Engineer: The target is a bacterial superoxide dismutase.

Target sequence: MFELPDLPYGYNALEPYIDEATMKVHHDGHHATYVKNLNEVLEGHEEFLKMDVETLLKSLDKVPLEIQTKVKNNAGGHYHHSIFWTMMAPSGEGKPHGKLAETINQTFGGWEAFKEQFNHSALGVFGSGWTWLVLDSGKLVIVNTLNQDSPISRGEFPVLGLDLWEHAYYLKYQNKRADYIESWWKVVNWEEAEKRLEQASTK

Starting binder sequence: QELTPEEREFLEEMAEKNALQNYLHAEKKGESYKDVLENVEFYAEKEPVPRTKFIWDLALRIAKESEEYKKL

Structure prediction before any mutation:
Amino acid sequence: MFELPDLPYGYNALEPYIDEATMKVHHDGHHATYVKNLNEVLEGHEEFLKMDVETLLKSLDKVPLEIQTKVKNNAGGHYHHSIFWTMMAPSGEGKPHGKLAETINQTFGGWEAFKEQFNHSALGVFGSGWTWLVLDSGKLVIVNTLNQDSPISRGEFPVLGLDLWEHAYYLKYQNKRADYIESWWKVVNWEEAEKRLEQASTK
Amino acid sequence: QELTPEEREFLEEMAEKNALQNYLHAEKKGESYKDVLENVEFYAEKEPVPRTKFIWDLALRIAKESEEYKKL
């Protein structure tokens, strides 16, 4: 059975960049509902209820067709928000260090070039979706996903992710996505992103 | 609580974008009108936050009423 993880920090810890009101409704409302719906749709399917959510998303082709879309959407929402909370922190350095920084520089032509490309992709999310930095076959790639479709279901391992659903920014930023994105850079947890790159690289 | 005209306009724009984005995604992937409705209806059905629910309820209505989407 899936559970809603606690936030790794208080609801107001990301102020002034991500407001307390958003963190409360985003975690306690949206994320909690994905978990509740996932458990409901998988009632009677113990084989899937025993999986961790990442494994479930890699195994969507084994889920009965009649519930596959509901499982995809709820498992995606649960997974994405679970890692999103850990990919942010109350204080960060503003840019990566170590191996992640080196790989970003080599792949994208430097930090500023990477940030520009990521922002361009994020601003290009037309409706509800996510922008990711993923590791795909040993290479860092920026990808966008629709709704709660997950990069992990197609072999793309998330190193960093940005929620571009309106529920992530609407209360503070309304239609000003660019301001939300710029504020989000201030709270990126580069230590976690580095850890996730290392994790993906040893597979 | 009643939406201001500005709030309503933003939420309606997001609804139109979400409906269109799901249609275009389905079209690119070779998916059907049924797949568009299934995805949009899912997000509308159990959304707990009123403003987000407004967006997806309206996106669903747009998808159900569109003659263009029905052609998928």

All structures and binding effects here are computed, not measured.

Would you expect W56->Q to help this binder engage the target? Binder W56, in helix 3, rests against target W165.

Analyst: No, it should greatly hinder engagement. No reliable binding pose emerges, probably because glutamine cannot replace the broad aromatic surface meeting W165.

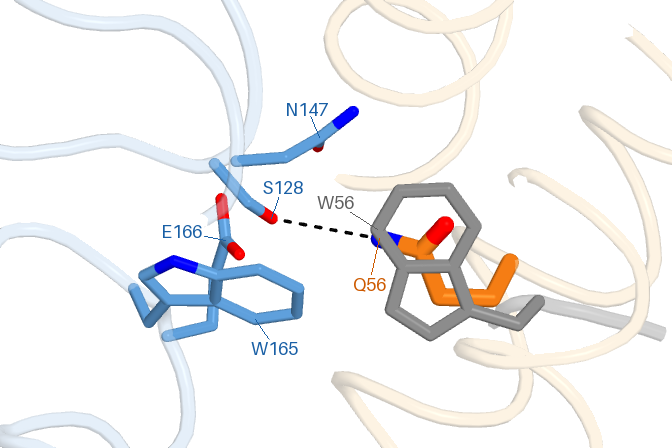
W56->Q near target W165 and E166, with the old side chain gray, the new one orange and target residues blue. Dashes in these pictures mark polar contacts in a single prediction; a bond that most other predictions lack is treated as absent in the text.

Engineer: Binder K46, in helix 2, touches target N37 and forms a salt bridge with target E40. Give a verdict on K46->G: tighter, looser, or same binding?

Analyst: Much looser, by prediction, with no dependable placement. Glycine's flexibility may destabilize the helix.

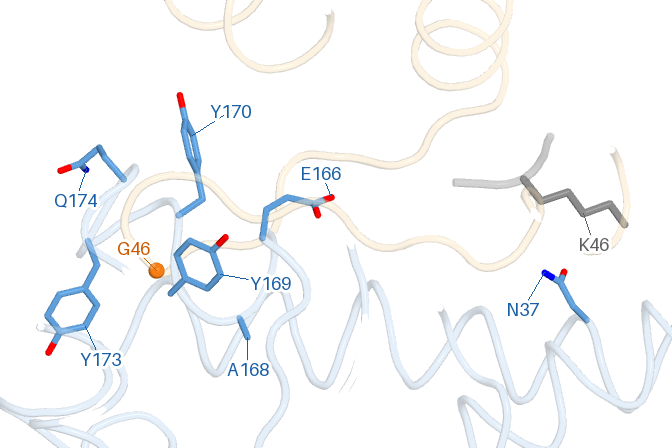
K46->G overlaid on the earlier pose, with target N37.

Engineer: Does E7->Y + E38->D + R51->H reduce binding? Binder E7 grazes target Y170, R51 lies against it, and E38 meets target T69.

Analyst: No, predicted binding holds about level. Y7 contacts target Y170 and Q174, and H51 hydrogen-bonds to Y170, while D38 loses steady contact. Gains and losses may cancel. The start remains the running best.

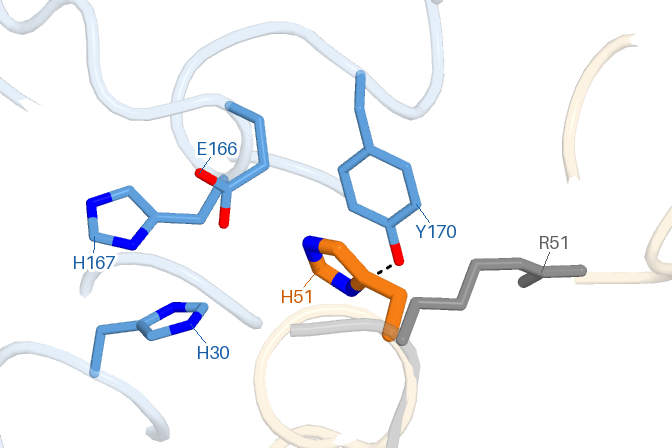
R51->H with target H30, E166, H167 and Y170.

Engineer: Binder K17, in helix 1, leans on target F126. Would you expect K17->F to help?

Analyst: No, it should hinder engagement severely. The binder's placement becomes uncertain, suggesting that lysine's charge or polarity matters even beside an aromatic ring.

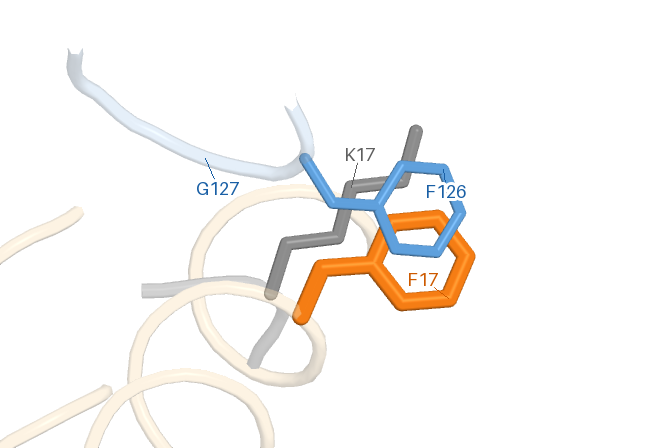
K17->F beside target F126 and G127.

Engineer: Binder L20 also touches target F126. Is L20->M tighter, looser, or the same?

Analyst: About the same, as modelled. Methionine keeps that contact, so either hydrophobic side chain seems adequate. L20 stays.

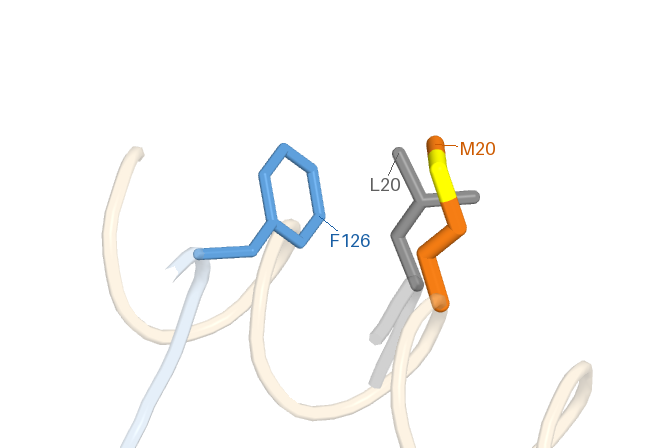
L20->M beside target F126.

Engineer: Does Q21->I + Y43->D + K46->N reduce binding? Binder Q21 hydrogen-bonds to the backbone of target G127 and S128. Y43, in helix 2, hydrogen-bonds to target N73 and Q148 and touches N147 and W165, while binder K46 pairs with target E40.

Analyst: Yes, predicted binding drops sharply, leaving no credible pose. Losing tyrosine's extensive contacts is a plausible cause, but the substitutions cannot be separated.

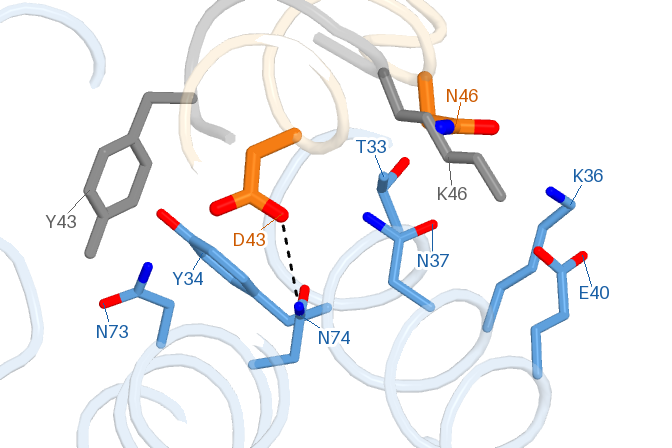
Y43->D and K46->N with target N37, E40, N73 and N74.

Engineer: Should N18->S + P48->H + W56->T help engagement? Binder N18 hydrogen-bonds to target S128, loop residue P48 meets target G29, and W56 contacts target W165.

Analyst: No, it should hurt badly, and no clear pose emerges. Removing tryptophan might suffice, given W56->Q, though the others could contribute.

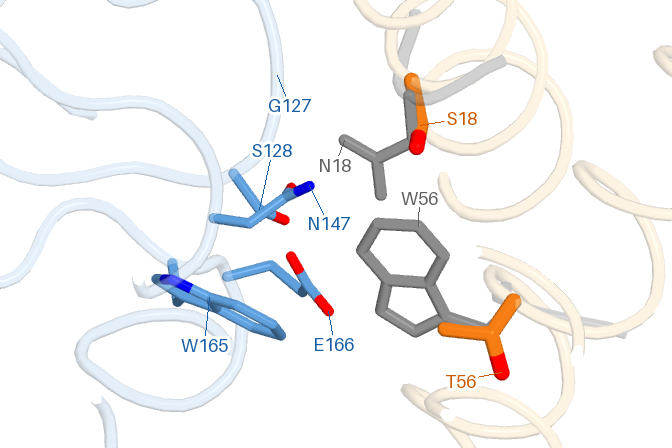
N18->S and W56->T overlaid on the earlier pose, with target S128 and W165.

Engineer: What is the verdict on F10->R + R51->V + I55->N? Binder F10 lies against target Y170, Q174 and N175, R51 against target Y170, and I55 against target E166.

Analyst: Far looser in the prediction, with no trustworthy placement. Together they may strip too much packing from this patch.

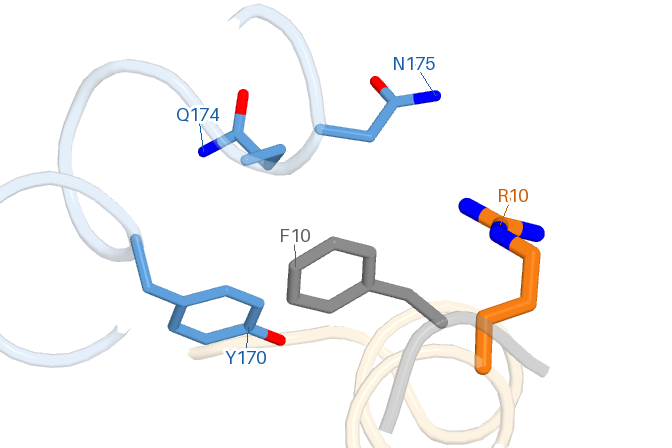
F10->R overlaid on the earlier pose, with target Y170, Q174 and N175.

Engineer: Binder T52, in helix 3, only brushes target H30, E166 and H167. Does T52->F reduce binding?

Analyst: No, it greatly increases predicted binding. Phenylalanine packs against those residues and target Y170, apparently filling a recess that threonine left open. This becomes the running best.

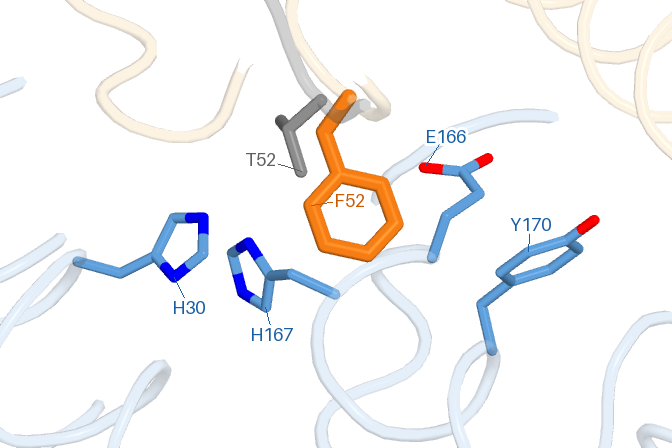
T52->F among target H30, E166, H167 and Y170.

Engineer: Would E7->A + E47->R + F52->Y help that design? Binder E7 skims target Y170, E47 hydrogen-bonds to target H30, and F52 occupies the recess.

Analyst: No, it should strongly hinder engagement, and the pose is unresolved. The tyrosine hydroxyl may fit poorly, or arginine may be unwelcome near H30, but neither effect is isolated.

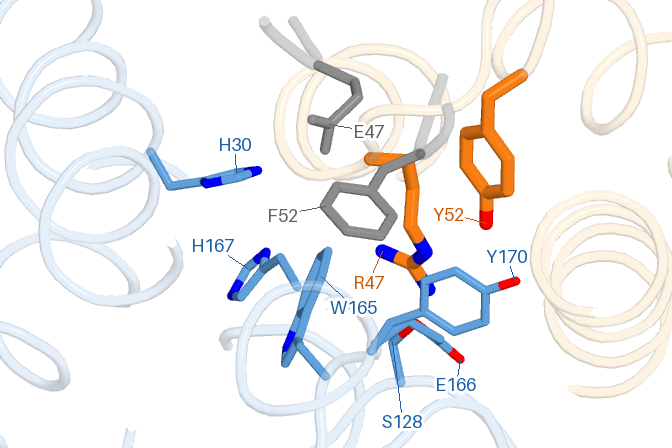
F52->Y and E47->R overlaid on the earlier pose, with target H30, E166 and H167.

Engineer: Binder H25, in helix 1, rests on target L146. Tighter, looser, or the same with H25->Y?

Analyst: Looser, by prediction. Tyrosine keeps the L146 contact and adds a hydrogen bond to target D149, so the contacts do not explain the decline.

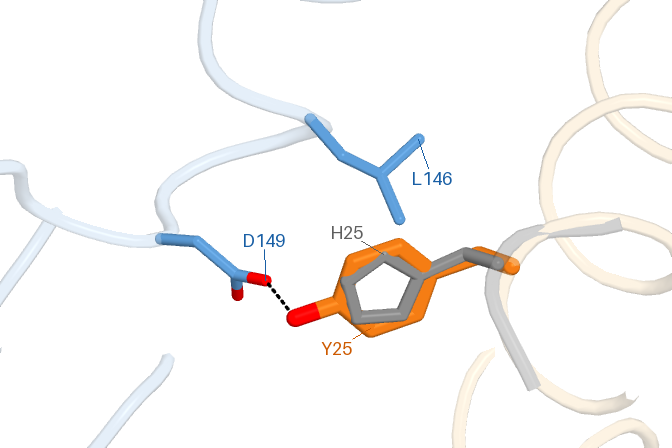
H25->Y with target L146 and D149.

Engineer: Does Q21->W + N39->Q + P48->A reduce binding? Binder Q21 bonds to the target backbone at G127 and S128, N39 hydrogen-bonds to target N73, and P48 touches target G29 and H30.

Analyst: Yes, a large reduction is predicted. W21 spreads over target V125, F126, G127, T145 and L146, Q39 hydrogen-bonds to target K72, and A48 has no lasting contact. Binder E38 and K46 also lose packing, so the added bulk may shift the binder, though losing proline could matter too.

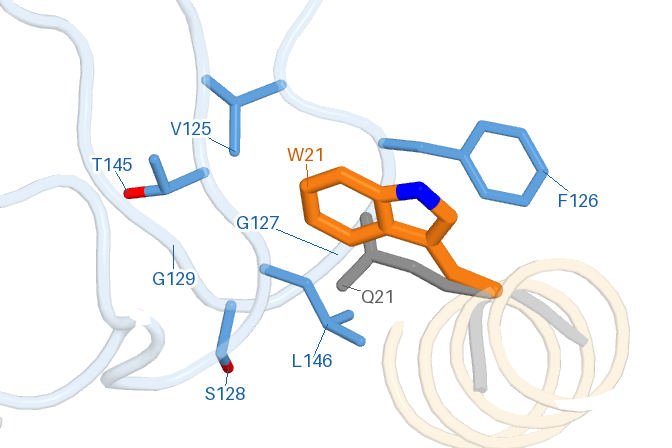
Q21->W with target V125, F126, G127, T145 and L146.

Engineer: Would you expect Q21->A alone to help? Besides its backbone hydrogen bonds, that glutamine presses against target G127 and L146.

Analyst: Yes, it should help. Alanine gives up those bonds and contacts target F126, while binder E7 gains a hydrogen bond to target Y170. A small, helix-favoring residue may seat better against this target loop. The running best now carries A21 and F52.

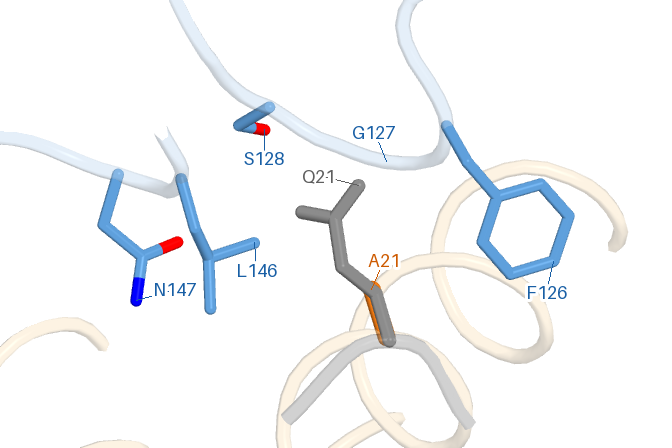
Q21->A with target F126, G127, S128 and L146.

Engineer: Binder W56 still sits against target W165. Your verdict on W56->N?

Analyst: Much looser, as computed. Asparagine makes no stable target contact, again suggesting that this site needs a large aromatic side chain.

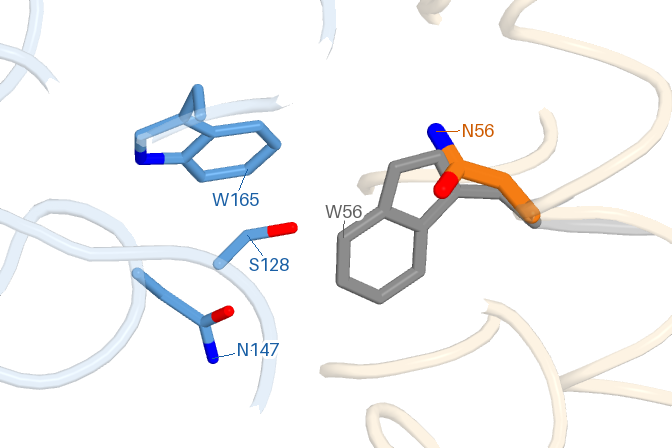
W56->N with target S128, N147 and W165.

Engineer: Does K17->M reduce binding? The binder's lysine still touches target F126.

Analyst: Yes, predicted binding falls steeply. Methionine retains the contact, but binder K29 now approaches the similarly charged target R154. That repulsion may contribute, and, as with K17->F, hydrophobicity seems no substitute for lysine's charge.

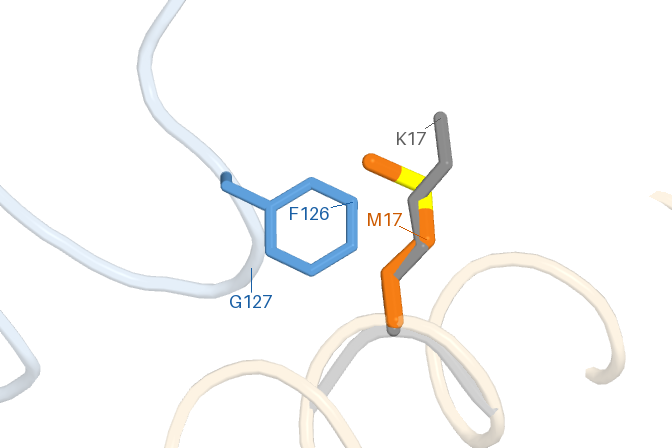
K17->M beside target F126 and G127.

Engineer: Would E7->V + V49->G + W56->T help? Binder E7 hydrogen-bonds to target Y170, loop residue V49 touches target H30, and W56 meets target W165.

Analyst: No, engagement should suffer greatly, with no convincing pose. This fits the other tryptophan replacements, although glycine might also loosen the loop.

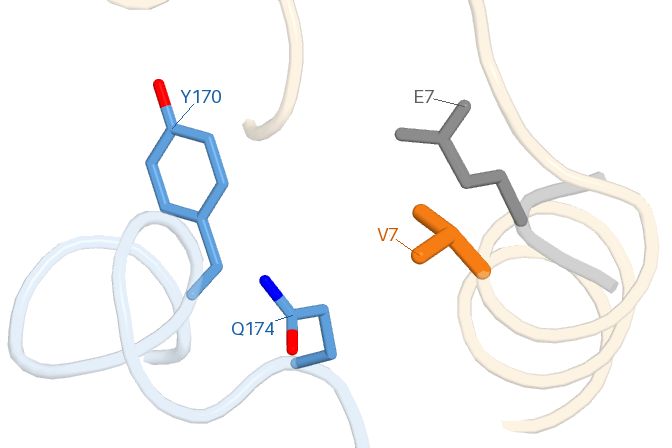
E7->V near target Y170 and Q174.

Engineer: Binder F52 nestles among target H30, E166, H167, Y170 and L171. Is F52->H tighter, looser, or the same?

Analyst: Far looser, in the prediction. Histidine keeps only the H167 contact. Its smaller, more polar ring probably fills the recess poorly.

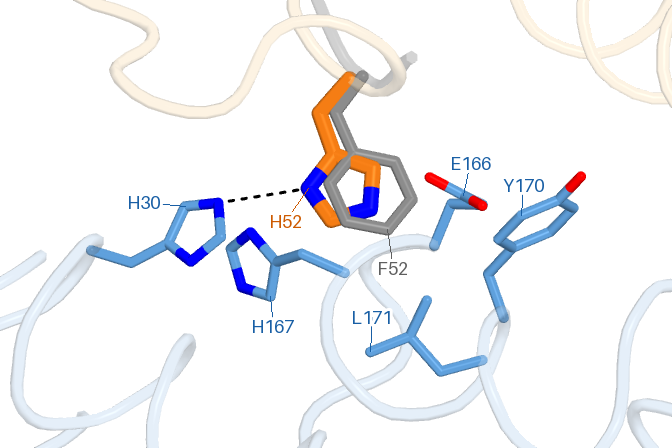
F52->H among target H30, E166, H167, Y170 and L171.

Engineer: Does F10->T + K46->A + E47->N reduce binding? Binder F10 contacts target E166, Y170 and N175, K46 touches target N37, and E47 hydrogen-bonds to target H30.

Analyst: No, it increases predicted binding, making this the running best. T10 keeps the N175 contact, while A46 and N47 only graze the target. Binder M14 now reaches target Y170 and N175, and binder N18 gains a hydrogen bond to target E166. A smaller residue at position 10 may let helix 1 settle closer, but no single substitution can take the credit.

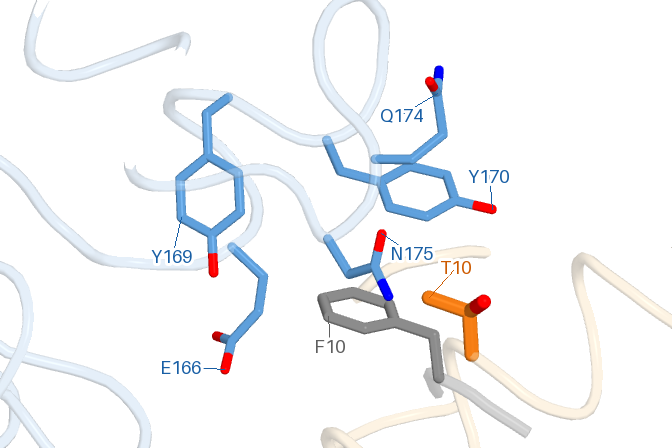
F10->T with target E166, Y170 and N175.

Engineer: Which design is best overall?

Analyst: The one carrying F10->T + Q21->A + K46->A + E47->N + T52->F. Its interface is confidently modelled, and it is predicted to bind far better than the start.

Its sequence: QELTPEERETLEEMAEKNALANYLHAEKKGESYKDVLENVEFYAEANPVPRFKFIWDLALRIAKESEEYKKL

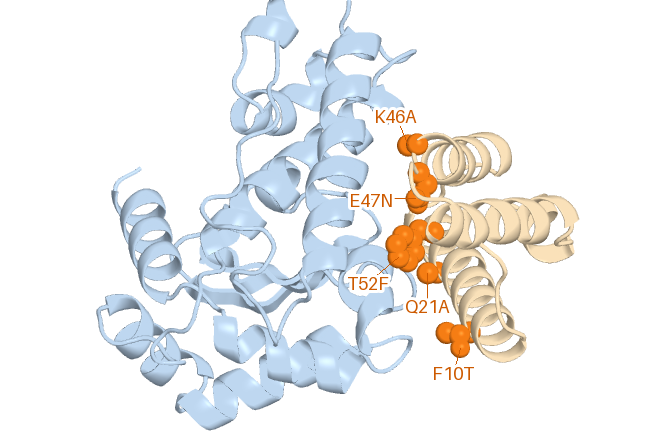
The whole final complex, with the target pale blue, the binder pale orange and side chains that differ from the start as orange spheres.

Engineer: What does this target want from a binder?

Analyst: The predictions favor two aromatic anchors on binder helix 3: phenylalanine at 52, among target H30, E166, H167, Y170 and L171, and tryptophan at 56, against target W165. Facing target F126, they favor lysine at 17 and a small alanine at 21, with leucine or methionine at 20.

The modelled interface also uses hydrogen bonds from binder N18 to target S128 and E166, and from binder Y43 to target N73 and Q148, plus hydrophobic packing by binder M14 and F42, though none is varied alone. Charges at binder 46 and 47 appear dispensable, at least alongside T10.

The predictions disfavor smaller polar residues at either anchor, hydrophobic replacements at 17, tyrosine at 25, glycine in the helix at 46, and possibly bulk at 21.